# Mutations at the interface between a nanobody and a Bacillus endonuclease

The target was an endonuclease from Bacillus.

Target sequence: MDGYQFEEFVAQLFQDMGYKTEVTSGSGDYGIDVIARRKGLNIGIQAKRYSDKVPNKAVQEVIAGIAFYNLDRGLVTTNNYYTKQAQNQAKSTNVLLWERDILQQKLREVYGDMQNLDKRE

Starting nanobody, numbered sequentially along the chain: QVQLQESGGGLVQPGGSLRLSCAASGFTSTPFMYGWVRQAPGEGREWVSAIFYNFVLTYYADSVKGRFTIARDNVKNTLYLLMDSLKSDDTAVYYCARKEGPRGTPRSQHFYWGQGTQVTVSS

Computed backbone of the complex, before any changes:
């Protein structure tokens, strides 16, 4: 049963990184699926699982979304990779791209250190 | 009631191989993170390997990369750790650990653990 959406996975990751997170209503309305907030930094995140590389349209959607939500930075994250056009477009913006390799590195950084793990039983 | 039960540990010589198994029961949600944690005597716990979200995303500690492989059998609802080229430094109790997802489901706030299985690498 695949009711577990990728945006909820991303929201859990950022919560464990110390952000207060919310999943926005209706993915795609303003290009932001998750808003992650902490003191001094509010991030608008598009969290998409694609069967193919993520196109530059994702970067464009996040640019509009961070403006709409008045956020500090944008992030596109995926379990896949980005087209060259998306990579090039992101370089001239305040939108970061986390591809599969970067997402895996972040998961290693957050969970490879046992600081947040406790033994409950 | 949820349960994680590890098996497959034992005594092996350096360079040997083992396959650990973790049988999961009672969980009703998709795991956020599901994997293997080890603890050597007198040391802290460390993640050895884990899967995230649909097994597409994996984690391996640097000390085991290239030697250990995490695998899942969805039919048997069993998680495996295939350990090759074992070293004395791999001696530890190995635990299966799991955090449920998404947020707001039962048991999504904590990691759940099995009892552990001992791996001893000694010549």
């Amino acid at each position: 049963m695949d009711g577990y959406q990728f945006e909820e996975f991303v929201a859990q990751l950022f919560q464990d990184m110390g952000y207060k997170t919310e999943v926005t209503s209706g993915s795609g309305d303003y290009g932001i699926d998750v808003i992650a907030r902490r003191k001094g930094l509010n991030i608008g995140i598009q969290a998409k699982r694609y069967s193919d590389k993520v196109p530059n349209k994702a970067v464009q959607e996040v640019i509009a979304g961070i403006a709409f939500y008045n956020l500090d930075r944008g992030l596109v994250t995926t379990n896949n990779y980005y087209t060259k056009q998306a990579q090039n477009q992101a370089k001239s913006t305040n939108v970061l791209l986390w591809e599969r390799d970067i997402l895996q590195q972040k998961l290693r950084e957050v969970y490879g250190d046992m600081q947040n793990l406790d033994k409950r039983e | 009631q949820v349960q994680l039960q590890e098996s497959g540990g034992g005594l092996v010589q350096p360079g040997g191989s083992l396959r650990l198994s973790c049988a999961a029961s009672g969980f009703t949600s998709t795991p956020f993170m599901y994997g293997w944690v080890r603890q050597a005597p007198g040391e802290g716990r460390e993640w050895v390997s884990a899967i995230f979200y649909n097994f597409v995303l994996t984690y391996y500690a640097d000390s085991v990369k290239g030697r250990f492989t995490i695998a899942r059998d969805n039919v048997k609802n069993t998680l495996y750790l295939l350990m090759d080229s074992l070293k004395s430094d791999d001696t530890a109790v190995y635990y299966c650990a799991r955090k449920e997802g998404p947020r707001g489901t039962p048991r999504s706030q904590h990691f759940y653990w099995g009892q552990g299985t001992q791996v001893t690498v000694s010549s």

All structures and outcomes described here were computed by a model, not measured in experiments.

## 1. N54D/Y59N

In the binder's CDR2, N54 grazed target R49, while Y59 lay against target R108 and G112. N54D/Y59N was predicted to strengthen binding greatly and became the running best. D54 formed a salt bridge with target R49 and a hydrogen bond with N79, and N59 hydrogen-bonded to the backbone of target Q104 while still touching R108. Pairing an acid with the arginine plausibly helped, although neither mutation was tested alone.

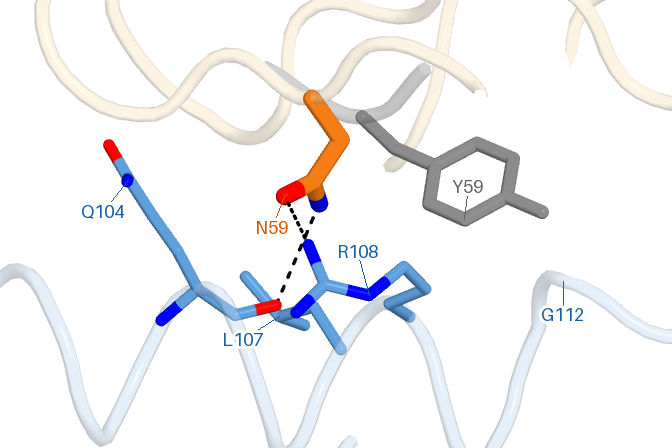
Y59N near target Q104, L107, R108 and G112, with the old side chain gray, the new one orange and target residues blue. The close-ups each come from a single predicted structure, whose polar contacts are dashed; the description keeps to bonds found in a majority of the models.

## 2. T28S/P102V

Binder T28 in CDR1 lightly touched target D2, and P102 in CDR3 rested on target Y4. T28S/P102V was expected to enhance affinity and was carried forward. S28 remained peripheral, whereas V102 met target Q12 through both packing and a backbone hydrogen bond. Binder K99 also gained a salt bridge with target D16, so a resettled CDR3 may have contributed.

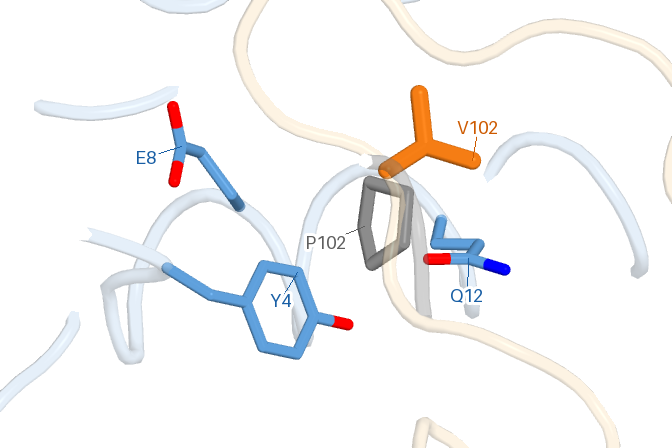
P102V beside target Y4, E8 and Q12.

## 3. F52R/P106L

Binder F52 in CDR2 sat against target F9, L107 and Y111, and P106 in CDR3 against target A11, Q12 and Q15. By the model, F52R/P106L was far less likely to bind, and the running best stood. The variant could not be placed reliably on the target. Forcing a charged arginine into a hydrophobic patch was one likely cause.

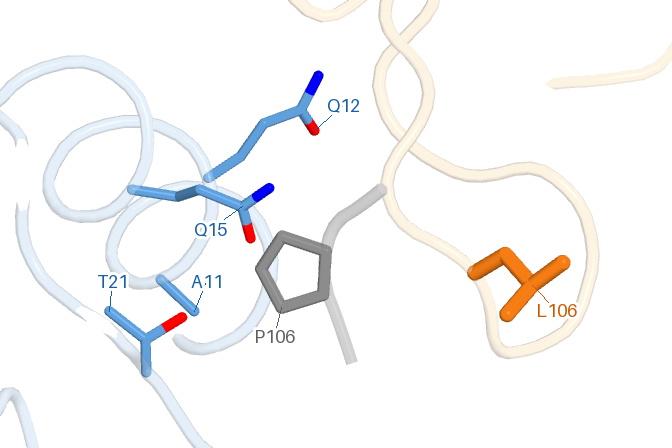
P106L near target A11, Q12, Q15 and T21, with the variant overlaid on the earlier design's pose.

## 4. F32Y/S108R

In CDR1, binder F32 contacted target F9, Q12, L13 and Y111, while S108 in CDR3 just reached target Q15. F32Y/S108R was predicted to destabilize the complex markedly and was dropped. Y32 hydrogen-bonded to target Y111, the new arginine found no lasting partner, and the binder shifted, losing hydrogen bonds to target Q12 and L117. The added hydroxyl may have been difficult to accommodate despite its new bond.

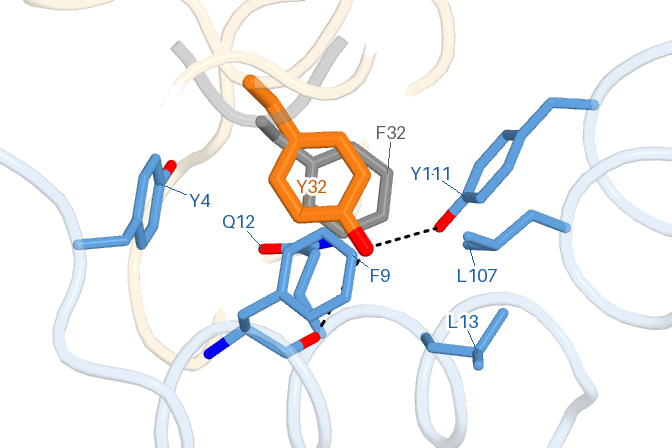
F32Y among target Y4, F9, Q12, L13, L107 and Y111.

## 5. N59T/V102P

In the running best, binder N59 touched target Q104 and V102 engaged target Q12. N59T/V102P, which restored the original proline, was predicted to bind better and became the new running best. T59 lay against target L107 and R108, P102 spanned target Y4, E8 and Q12, and the backbone of binder P31 hydrogen-bonded to Y4. Threonine's methyl group may have suited the nearby leucine, but its contribution could not be separated from proline's.

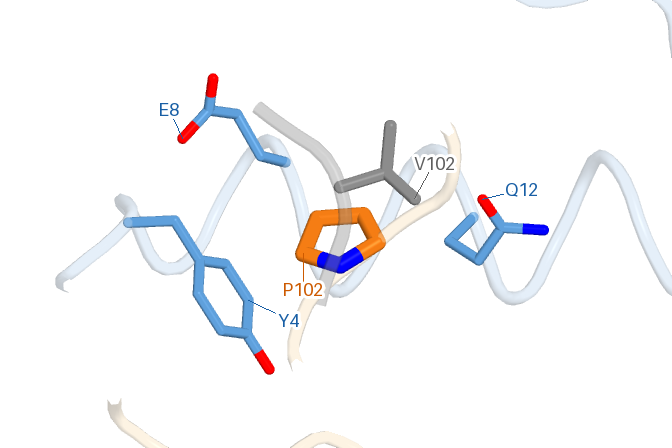
V102P with target Y4, E8 and Q12.

## 6. T58Y/P102T

Binder T58 in CDR2 made a backbone hydrogen bond to target Q104, and P102 covered target Y4, E8 and Q12. Affinity was expected to fall with T58Y/P102T, so it was not retained. Y58 preserved the backbone bond, but T102 only brushed the target and the pose moved. Binder P31 and Y53 both lost hydrogen bonds to target Y4, suggesting that proline had helped organize that region.

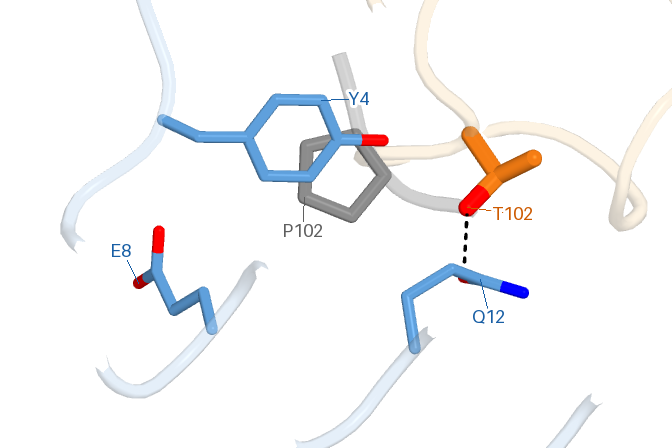
P102T facing target Y4, E8 and Q12.

## 7. F32S/T59Y

Binder F32 nestled against target F9, Q12 and Y111, and T59 against target L107 and R108. F32S/T59Y was predicted to weaken binding severely, leaving the running best unchanged. No dependable arrangement of the complex emerged. Serine presumably could not fill the aromatic ring's space, and the returning tyrosine may have added to the cost.

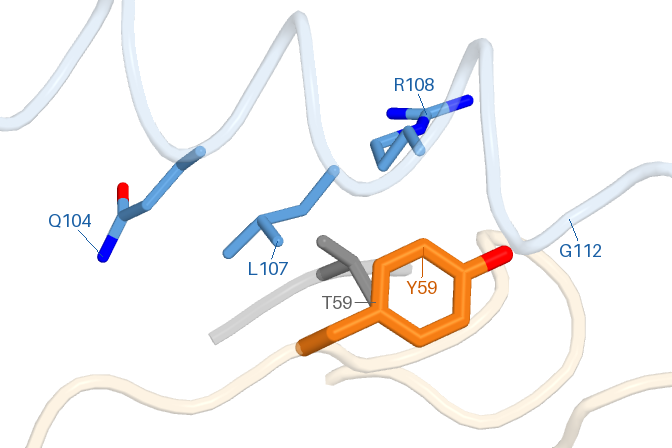
T59Y alongside target Q104, L107, R108 and G112.

## 8. V56S/P102T

Binder V56 in CDR2 touched target N79 and R100, while P102 met target Y4, E8 and Q12. V56S/P102T was predicted to bind worse and was set aside. S56 made a backbone hydrogen bond to target R100, and T102 hydrogen-bonded to target Q12. As in variant 6, however, binder P31 and Y53 lost their bonds to target Y4, which cast suspicion on the shared P102T without isolating it.

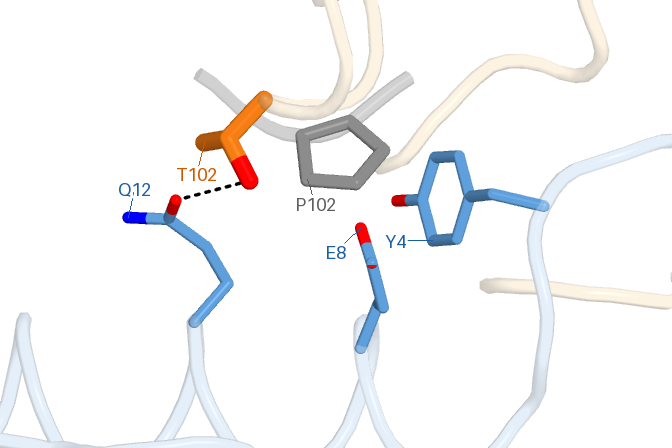
P102T next to target Y4, E8 and Q12.

## 9. P31V/Y53S

The backbone of binder P31 in CDR1 bonded to target Y4. Binder Y53 in CDR2 hydrogen-bonded to the target backbone at Y4 and F6 and also contacted Q5, F9 and R49. The model rated P31V/Y53S less likely to bind, and neither mutation was kept. Both new residues merely skimmed target Y4. Binder F55 gained contacts with target F6 and F9, apparently too little to replace what was lost.

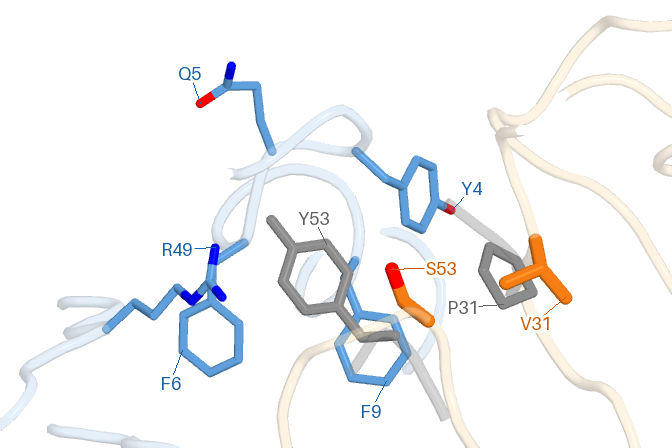
P31V/Y53S with target Y4, Q5, F6, F9 and R49.

## 10. S28G/L57I

Binder S28 scarcely reached target D2, whereas L57 in CDR2 sat among target F9, N79, L103 and L107. S28G/L57I was expected to reduce affinity and was not adopted. G28 formed a main-chain hydrogen bond with target D2, while I57 contacted target L103, Q104 and L107 but no longer F9 or N79. Isoleucine branches closer to the backbone than leucine and may have fitted this site less well.

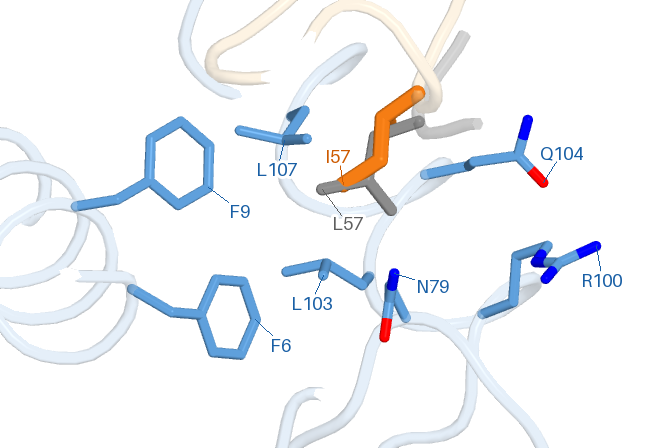
L57I among target F6, F9, N79, R100, L103, Q104 and L107.

## 11. F32L/T59S

Binder F32 lay on target F9, Q12 and Y111, with T59 against target L107 and R108. A large loss of complex stability was predicted for F32L/T59S, and the running best remained. L32 kept the same neighbors, but S59 retained only a glancing contact with target R108. Both replacements removed nonpolar surface, which probably loosened the packing.

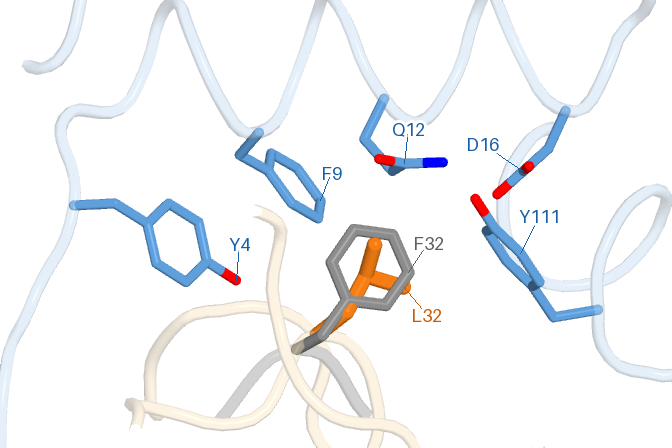
F32L near target Y4, F9, Q12, D16 and Y111.

## 12. L57K/R103Q

Binder L57 occupied the site formed by target F9, N79, L103 and L107, whereas binder R103 in CDR3 had no persistent partner. L57K/R103Q was predicted to bind far worse and was discarded. Binder Q103 was likewise unengaged, and K57 lay near target R108 in a shifted pose. Lost hydrophobic packing and repulsion between positive charges offered a plausible explanation.

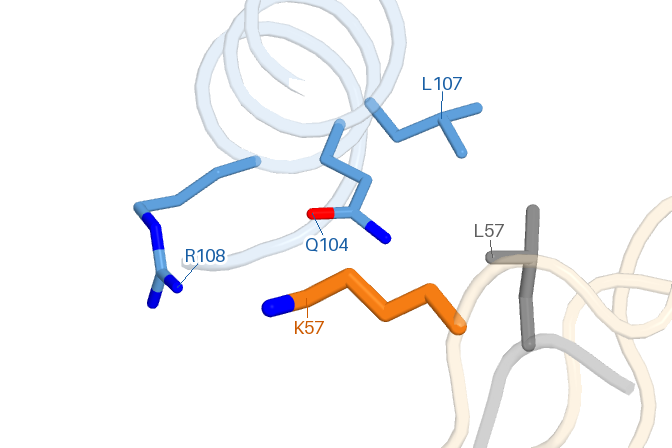
L57K near target Q104, L107 and R108, with the old binder superimposed on the new pose.

## 13. F52W/Y53D

Binder F52 contacted target F9, L107 and Y111, and its neighbor Y53 held the target backbone at Y4 and F6. F52W/Y53D was predicted to weaken binding and was not carried forward. W52 kept the phenylalanine's partners, but D53 made no sustained contact, and binder D54 lost its hydrogen bond to target N79. Aspartate was probably too short to stand in for tyrosine.

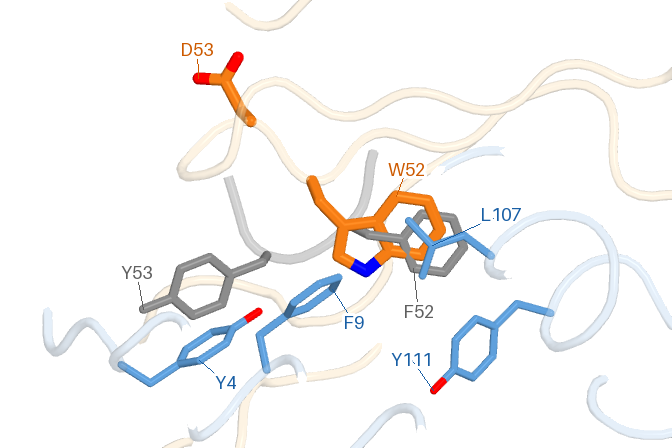
F52W/Y53D with target Y4, F9, L107 and Y111, the old binder overlaid on the new pose.

## 14. Y53M/L57N

Binder Y53 lay along target Y4, Q5 and F6, L57 adjoined target L103 and L107, and both touched target F9. With Y53M/L57N, the model judged binding much less likely, so the running best was kept. The placement was too uncertain to assign contacts. Methionine lacks tyrosine's ring and hydroxyl, and asparagine is polar, so both sites may have suffered.

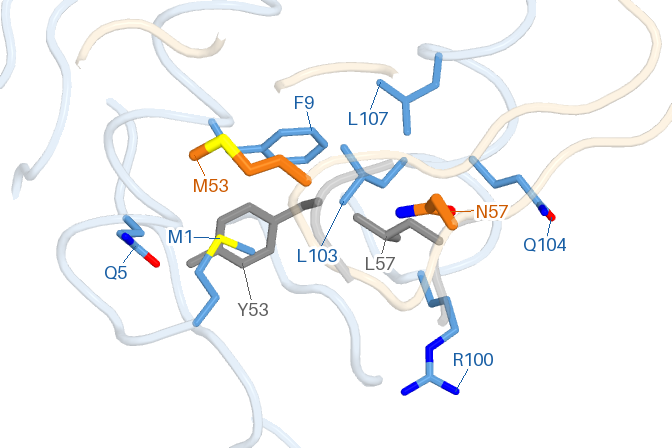
Y53M/L57N with target residues including Q5, F9, L103 and L107.

## 15. F32P/Y53K

Binder F32 and Y53 both met target F9, the former also reaching target Q12 and Y111 and the latter target Y4, Q5, F6 and R49. F32P/Y53K was expected to reduce affinity sharply and was rejected. The model settled on no convincing complex. Removing both rings probably stripped away central packing, and proline may also have distorted CDR1.

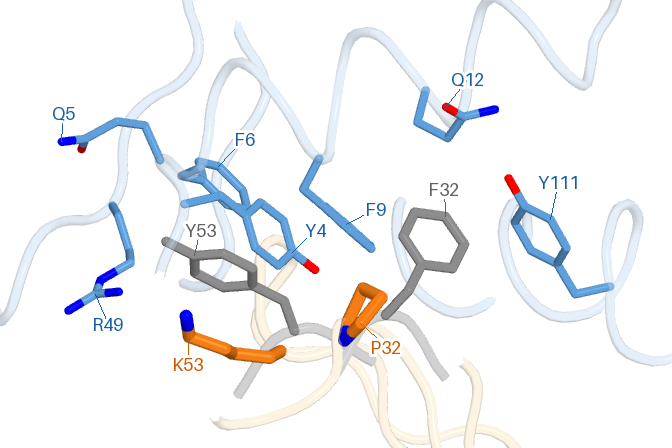
F32P/Y53K near target Y4, F6, F9, Q12, R49 and Y111, with the variant placed on the earlier design's pose.

## 16. F32L/F52Y

Binder F32 and F52 shared target F9 and Y111, and also touched target Q12 and L107, respectively. F32L/F52Y was predicted to destabilize the complex strongly, and the running best held. Both new residues kept the same partners, although binder T59 lost contact with target L107, and binder P102 with target E8. These small changes did not explain so large an effect.

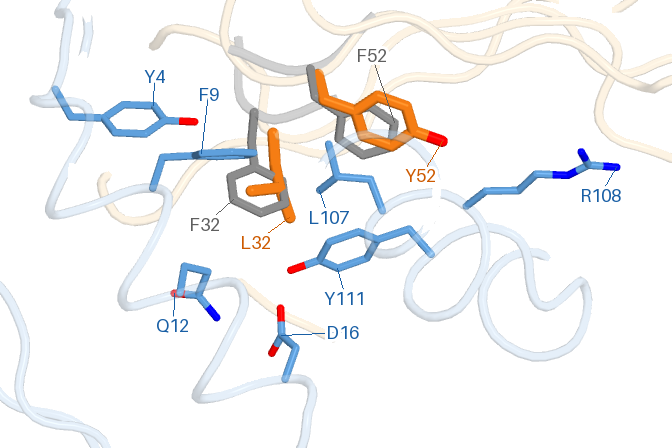
F32L/F52Y among target residues including F9, Q12, L107 and Y111.

## 17. S28A/G101S

Binder S28 made marginal contact with target D2, as did G101 in CDR3 with target Y4. S28A/G101S was predicted to bind worse and was not retained. A28 stayed marginal, while S101 pressed against target Y4 and binder F55 gained contacts nearby. Binder Y53 lost its hydrogen bonds to the target backbone, perhaps because the added side chain at 101 disturbed the packing around Y4.

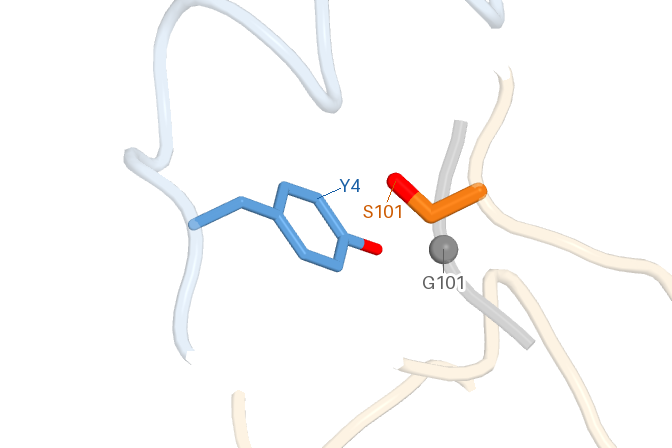
G101S beside target Y4.

## The overall best design and what the predictions favored

Variant 5 ranked highest. It differed from the start by T28S/N54D/Y59T and was predicted to bind far better.

Final sequence: QVQLQESGGGLVQPGGSLRLSCAASGFSSTPFMYGWVRQAPGEGREWVSAIFYDFVLTTYADSVKGRFTIARDNVKNTLYLLMDSLKSDDTAVYYCARKEGPRGTPRSQHFYWGQGTQVTVSS

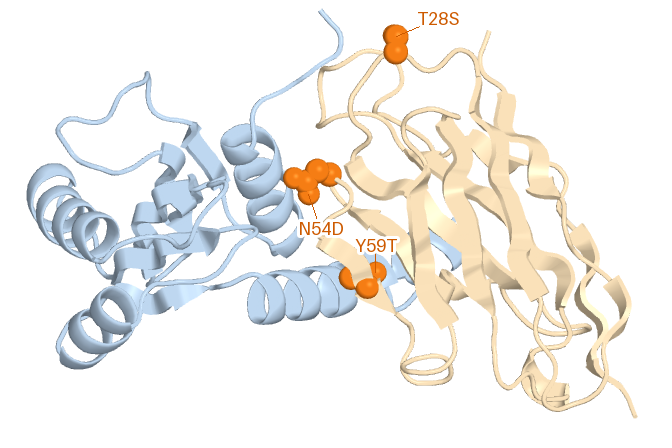
The whole final complex, with the target pale blue, the binder pale orange and side chains that differ from the start as orange spheres.

The predictions favored a binder that covered the target's hydrophobic patch of F9, L103, L107 and Y111 with phenylalanines at 32 and 52 and leucine at 57. Tyrosine at binder position 53 extended this core and hydrogen-bonded to the target backbone at Y4 and F6. Binder V37, W47, F111 and W113 gathered around target L117, but were never varied.

Around the core, the preferred binder had aspartate at 54 near target R49 and N79, threonine at 59 against target L107 and R108, and a nonpolar residue at 102, proline in the best design, beside target Q12. Because mutations came in pairs, these individual preferences remained inferences.

The predictions argued against charged or small polar residues in the core, and against CDR3 changes that disturbed binder Y53. Even conservative core replacements, such as F32L, F32Y, F52Y and L57I, appeared only in variants expected to bind worse, and new hydrogen bonds elsewhere did not appear to compensate for a poorer fit there.